# Mutating a nanobody against a HicB family antitoxin

The target was a HicB family antitoxin from a type II toxin-antitoxin system of Bacteroidota, and the sequence used may be a single domain of it.

Target sequence: MTRYLIIYEKGADGYSAYVPDLPGCTSAGATKKEVEQNIVEAIRLHIEMMIESGYPIPEANSESEMLVLA

Its binding site was mostly helical, with hydrophobic A42, L45 and M49 lying among acidic E41, E48 and E52. The segment from P23 to T26 and the loop residue Y55 extended this surface.

Starting nanobody: ELQLVESGGGLVQAGGSLTVSCAASGRTSGIKYMGWSRQAPGKERELVAGISKKGVTFYADSVKGRFTISRDNAKNTLYLQMNSLKPEDTAMYYCAAIVLLDPDDEDGPKEGYWGQGTQVTVSG

Residues are numbered sequentially along each chain, not by an antibody scheme. All structures were computed, and each effect on binding reflects a prediction model's assessment of the interface rather than a measurement.

## G50→L/K110→R

Binder G50, in CDR2, only grazed target L45 and M49, while K110, in CDR3, rested against target E48. With leucine and arginine in their places, the variant was a far poorer predicted binder than the starting design, and no reliable complex emerged. Leucine may not fit where glycine had no side chain, although the arginine could also have been responsible.

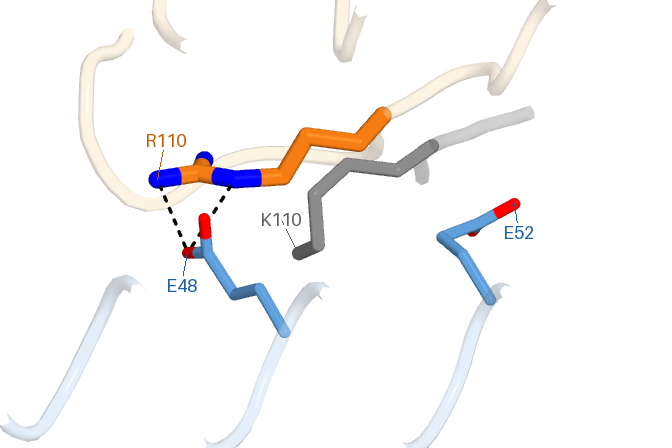
Binder K110→R near target E48 and E52, with the old side chain gray, the new one orange and target residues blue. Dashes in these pictures mark polar contacts in a single prediction; the text goes by what most predictions agree on, which may be fewer bonds.

## G35→Y/I98→V

In the binder, G35 of CDR1 lay at the edge of target M49, and I98 of CDR3 packed against target E48, M49 and E52. This pair of mutations gave a much poorer predicted binder that could not be placed with confidence. Tyrosine adds a large ring and valine removes a carbon, so crowding, lost packing or both are plausible.

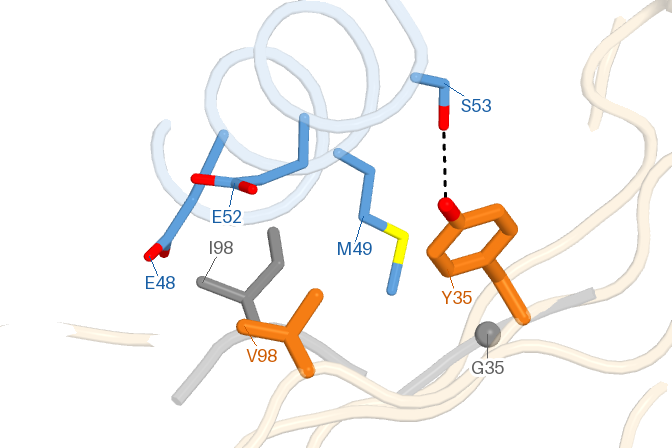
Binder I98→V and G35→Y with target E48, M49, E52 and S53.

## I51→L/S52→F

Binder I51, in CDR2, brushed target L45, and its neighbor S52 sat against target E41 and hydrogen-bonded to it. The variant was a far poorer predicted binder, with no dependable binding geometry. Phenylalanine cannot replace a hydroxyl as partner to a carboxylate, a likely cost, though its effect was not separated from that of the leucine.

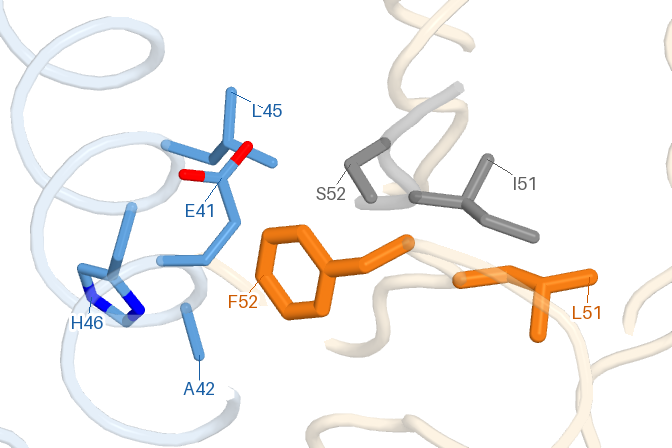
Binder S52→F and I51→L with target E41, A42, L45 and H46.

## G112→A

Binder G112, in CDR3, used its backbone to hydrogen-bond to target E52. The alanine variant was about as good a predicted binder as the starting design, which was retained. A112 packed against E52 in place of that bond, while binder I98 lost its packing with target E48 and M49. The gain and losses may have roughly canceled.

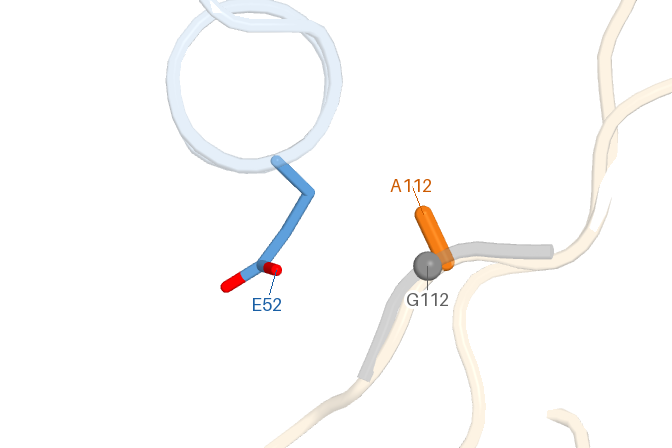
Binder G112→A beside target E52.

## K32→Y/I51→T

Binder K32, in CDR1, formed a salt bridge with target E48, whereas I51 made only marginal contact with target L45. Mutating both produced a much poorer predicted binder whose position on the target was uncertain. Tyrosine removed a charge suited to this acidic surface, and threonine may have disturbed the support beneath CDR2. Either could account for the result.

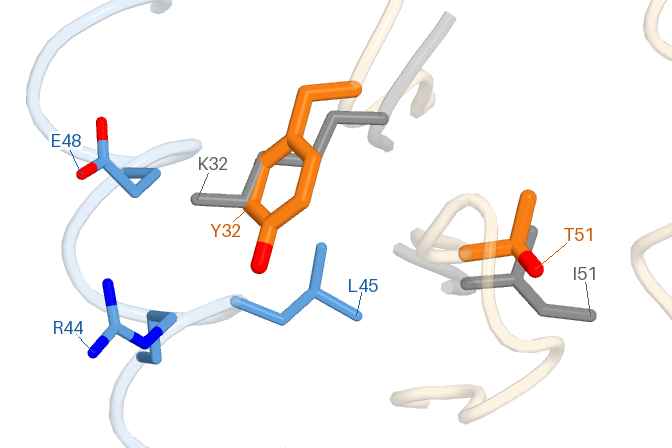
Binder K32→Y and I51→T with target R44, L45 and E48.

## I98→N

Binder I98, which lay against target E48, M49 and E52, was now changed alone. The result was a far poorer predicted binder without a credible docked structure. Asparagine is close to isoleucine in size but polar, which suggests that the methionine and the hydrocarbon stems of the glutamates needed a nonpolar partner.

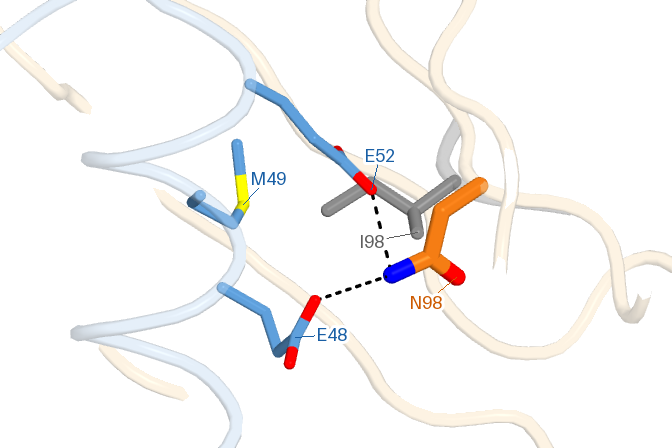
Binder I98→N with target E48, M49 and E52.

## T57→S/G112→A

Binder T57, in CDR2, lightly touched target T26, A42 and L45, and the backbone of G112 bonded to target E52. This variant was a better predicted binder than the starting design and became the best design so far, carrying both mutations forward.

S57 kept the same light contacts, and A112 packed against target E52. Packing was lost between binder Y33 and target R44, and between binder I98 and target E48. Since G112→A alone had made little difference, the serine probably contributed, by itself or together with the alanine. The contacts do not explain how.

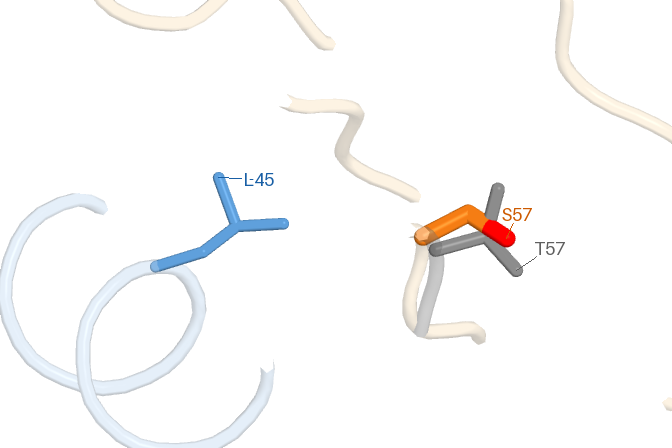
Binder T57→S near target L45.

## S52→R

Arginine replaced binder S52, the hydrogen-bond partner of target E41. Compared with the best design so far, this was a much poorer predicted binder, and it yielded no trustworthy complex. A positive charge might seem ideal beside a glutamate, but the long side chain probably lacked room where serine had already reached the target.

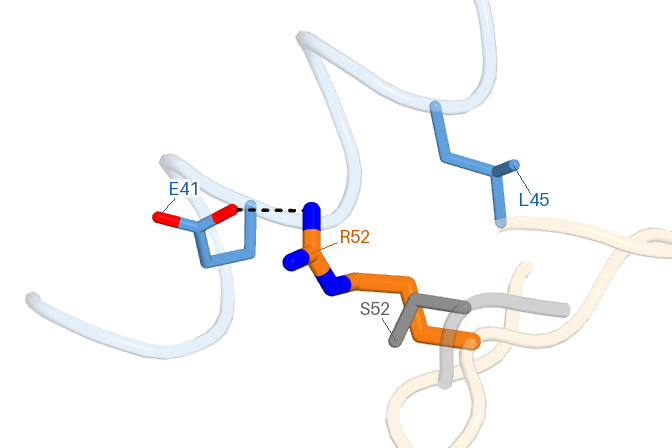
Binder S52→R with target E41 and L45.

## A112→K

Binder A112, whose methyl group was its whole side chain, rested on target E52. Lysine here made a poorer predicted binder. K112 still packed against E52 and added a hydrogen bond to target S53, but binder K110 lost a salt bridge with target E48. A second lysine so close by may have displaced the first, costing more than the new bond was worth.

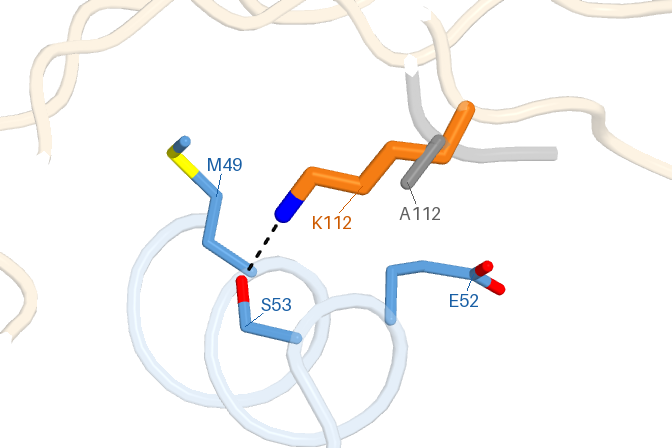
Binder A112→K with target M49, E52 and S53.

## I51→L

Binder I51, on the fringe of target L45, was exchanged for its isomer with no accompanying mutation. The variant was a poorer predicted binder. L51 touched the target just as lightly, and a backbone hydrogen bond between binder Y59 and target G24 disappeared. Different branching may have shifted CDR2, although that lost bond need not have been the cause.

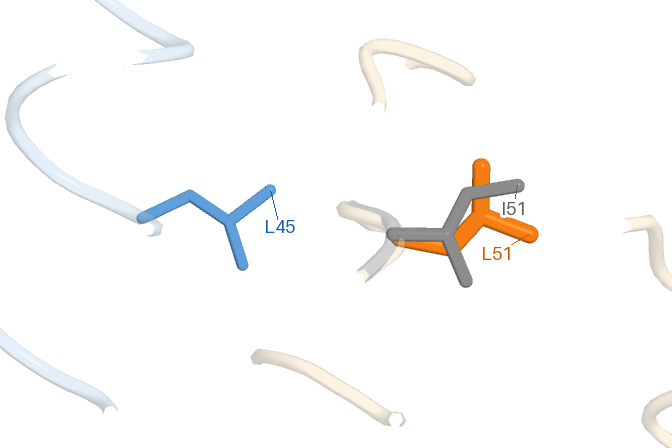
Binder I51→L near target L45.

## S52→T/V56→L

In the binder's CDR2, S52 bonded to target E41 and V56 nestled against target N38, E41 and A42. Adding one carbon to each gave a far poorer predicted binder, with no convincing placement. Threonine's branch or leucine's longer reach may have crowded the helix, but the two effects cannot be told apart.

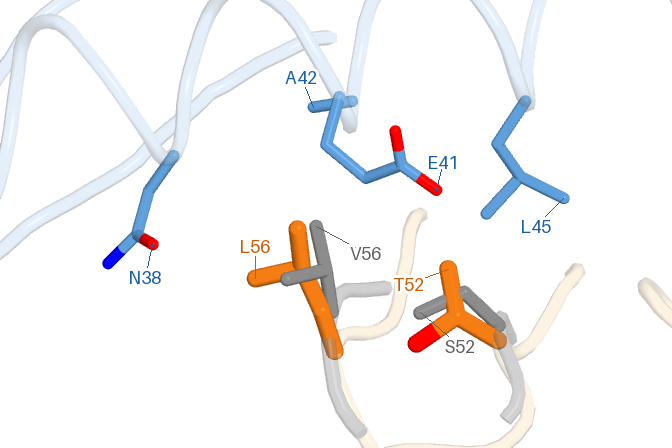
Binder V56→L and S52→T with target N38, E41, A42 and L45.

## M34→S/A112→G

Binder M34, in CDR1, scarcely reached target M49, and A112 packed against target E52. The serine and restored glycine together made a poorer predicted binder.

S34 remained peripheral, and G112 regained its backbone bond to target E52. Binder Y33, D61 and I98 recovered contacts with target R44, G24 and E48, respectively. However, binder K32 lost its salt bridge to target E48, and binder Y59 its backbone bond to target G24. Position 34 usually faces a nanobody's core, so serine may have loosened CDR1, though losing the alanine could also have mattered.

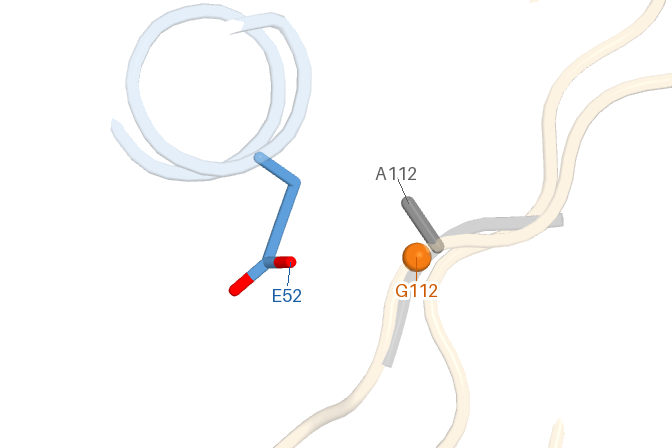
Binder A112→G beside target E52.

## Y33→N/A112→G

The ring of binder Y33, in CDR1, lay across target L45, E48 and M49, while A112 met target E52. This variant was a poorer predicted binder than the best design so far.

N33 kept contact with target L45 and hydrogen-bonded to E48, but no longer packed against M49. The backbone of G112 again bonded to target E52, binder I98 regained target E48, and binder Y59 lost its bond to target G24. Reduced coverage of the hydrophobic patch is a reasonable explanation, but the asparagine was not tested alone.

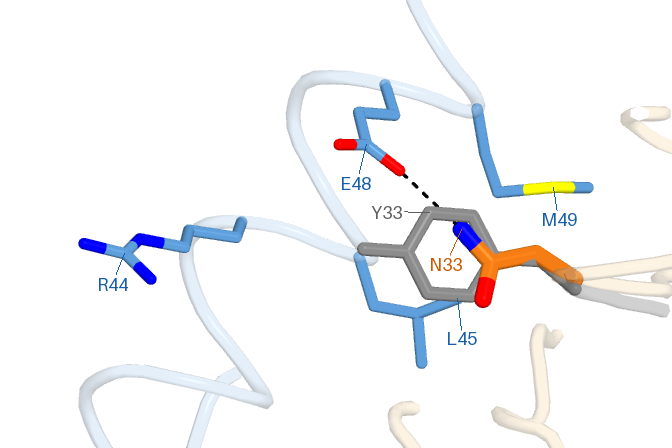
Binder Y33→N with target R44, L45, E48 and M49.

## M34→T/F58→W

Binder M34 had only glancing contact with target M49, whereas F58, in CDR2, pressed against target L45, H46 and M49. The double mutation gave a much poorer predicted binder, and its interface could not be modeled reliably. Tryptophan may have been too large for the phenylalanine's place, or threonine may have unsettled the core beneath CDR1.

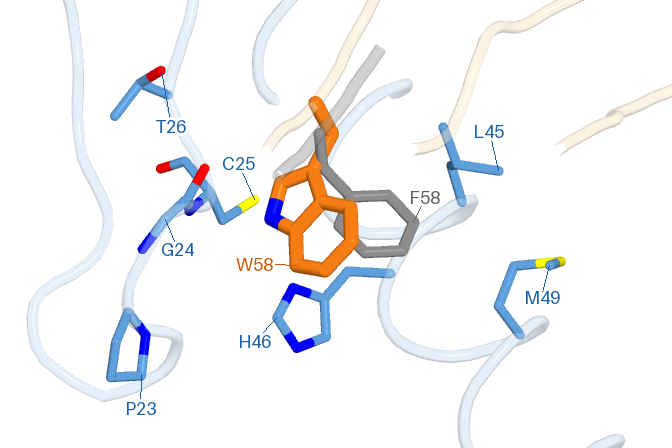
Binder F58→W with target P23, G24, C25, T26, L45, H46 and M49.

## K54→R

Binder K54, in CDR2, formed a salt bridge with target E41. With arginine, the variant was a better predicted binder and became the best design so far. R54 preserved the salt bridge and added a hydrogen bond to target N38. Its guanidinium group offers several hydrogen-bond donors, which probably helped by engaging both residues on neighboring turns of the helix.

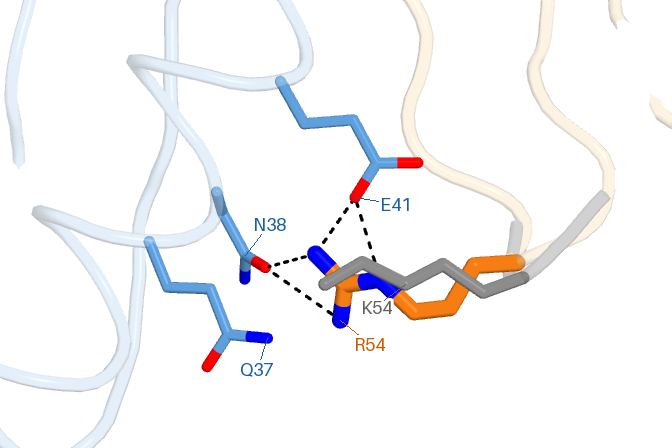
Binder K54→R with target Q37, N38 and E41.

## Y33→W

Binder Y33, which covered target L45, E48 and M49, was replaced by a larger aromatic residue. The variant was a far poorer predicted binder, with no well-defined bound arrangement. Aromatic character alone was apparently insufficient: the indole may have been too broad, and it also lacks tyrosine's hydroxyl.

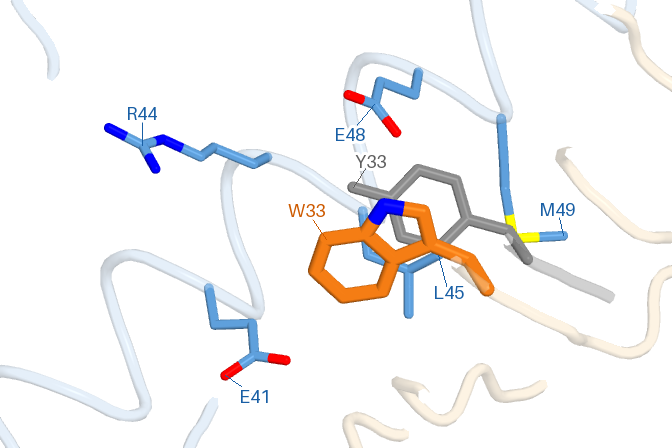
Binder Y33→W with target E41, R44, L45, E48 and M49.

## S52→N/Y59→S

Binder S52 touched and hydrogen-bonded to target E41, and Y59, also in CDR2, shared a backbone hydrogen bond with target G24. This variant was a better predicted binder than the best design so far, and both mutations were kept.

N52 maintained a hydrogen bond to target E41, while S59 only skimmed target P23 and G24, so the backbone bond was evidently dispensable. Elsewhere, binder Y33 gained a hydrogen bond to target E48, binder K64 bonded to the backbone of target G24, and binder R45 packed against target Y55. The nanobody may have settled into a more favorable fit, but neither mutation can be credited alone.

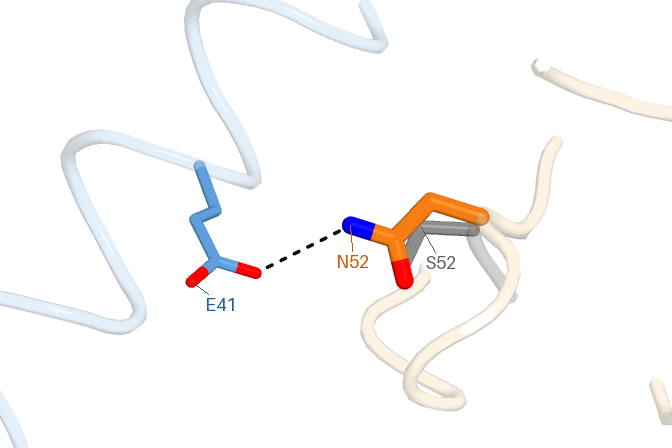
Binder S52→N beside target E41.

## The design with S52→N/K54→R/T57→S/Y59→S/G112→A

This last variant was the best overall. It was a far better predicted binder than the starting nanobody, and its interface was modeled with confidence.

Final sequence: ELQLVESGGGLVQAGGSLTVSCAASGRTSGIKYMGWSRQAPGKERELVAGINKRGVSFSADSVKGRFTISRDNAKNTLYLQMNSLKPEDTAMYYCAAIVLLDPDDEDGPKEAYWGQGTQVTVSG

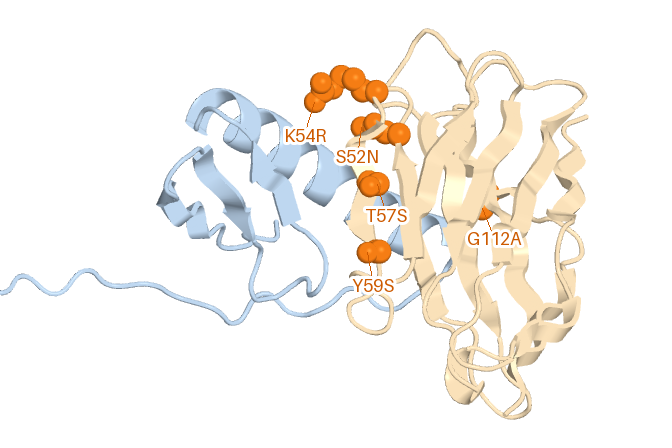
The whole final complex, with the target pale blue, the binder pale orange and side chains that differ from the start as orange spheres.

## What this target wants from a binder

The predictions favored a closely fitted hydrophobic center over target L45 and M49, supplied by binder Y33, L47, F58 and I98. Tyrosine was preferred to tryptophan at position 33, and nonpolar isoleucine to asparagine at 98. Phenylalanine at 58 and valine at 56, the latter against target E41 and A42, were also retained, although their alternatives were tested only in pairs.

Around this center, the predictions favored positive charges and hydrogen-bond donors facing the glutamates. Binder K32 and K110 formed salt bridges with target E48. Target E41 was best served by arginine at binder position 54, which also reached target N38, and by a compact polar residue, serine or asparagine, at 52. Small residues suited binder positions 57 and 112, with serine and alanine favored in combination.

Framework residues completed the modeled interface, though none was varied. Binder S37, R45 and L47 met target Y55, and binder W114 rested on target S53. Binder D61 and K64 engaged the target's segment from P23 to T26.

The predictions disfavored large residues at binder position 52, lysine at 112 and even the conservative change to leucine at 51. Paired mutations also cautioned, less decisively, against enlarging binder G35 or G50, replacing M34 or removing the charge of K32. Overall, they favored refining the polar edge of the interface while preserving the size and shape of its hydrophobic center.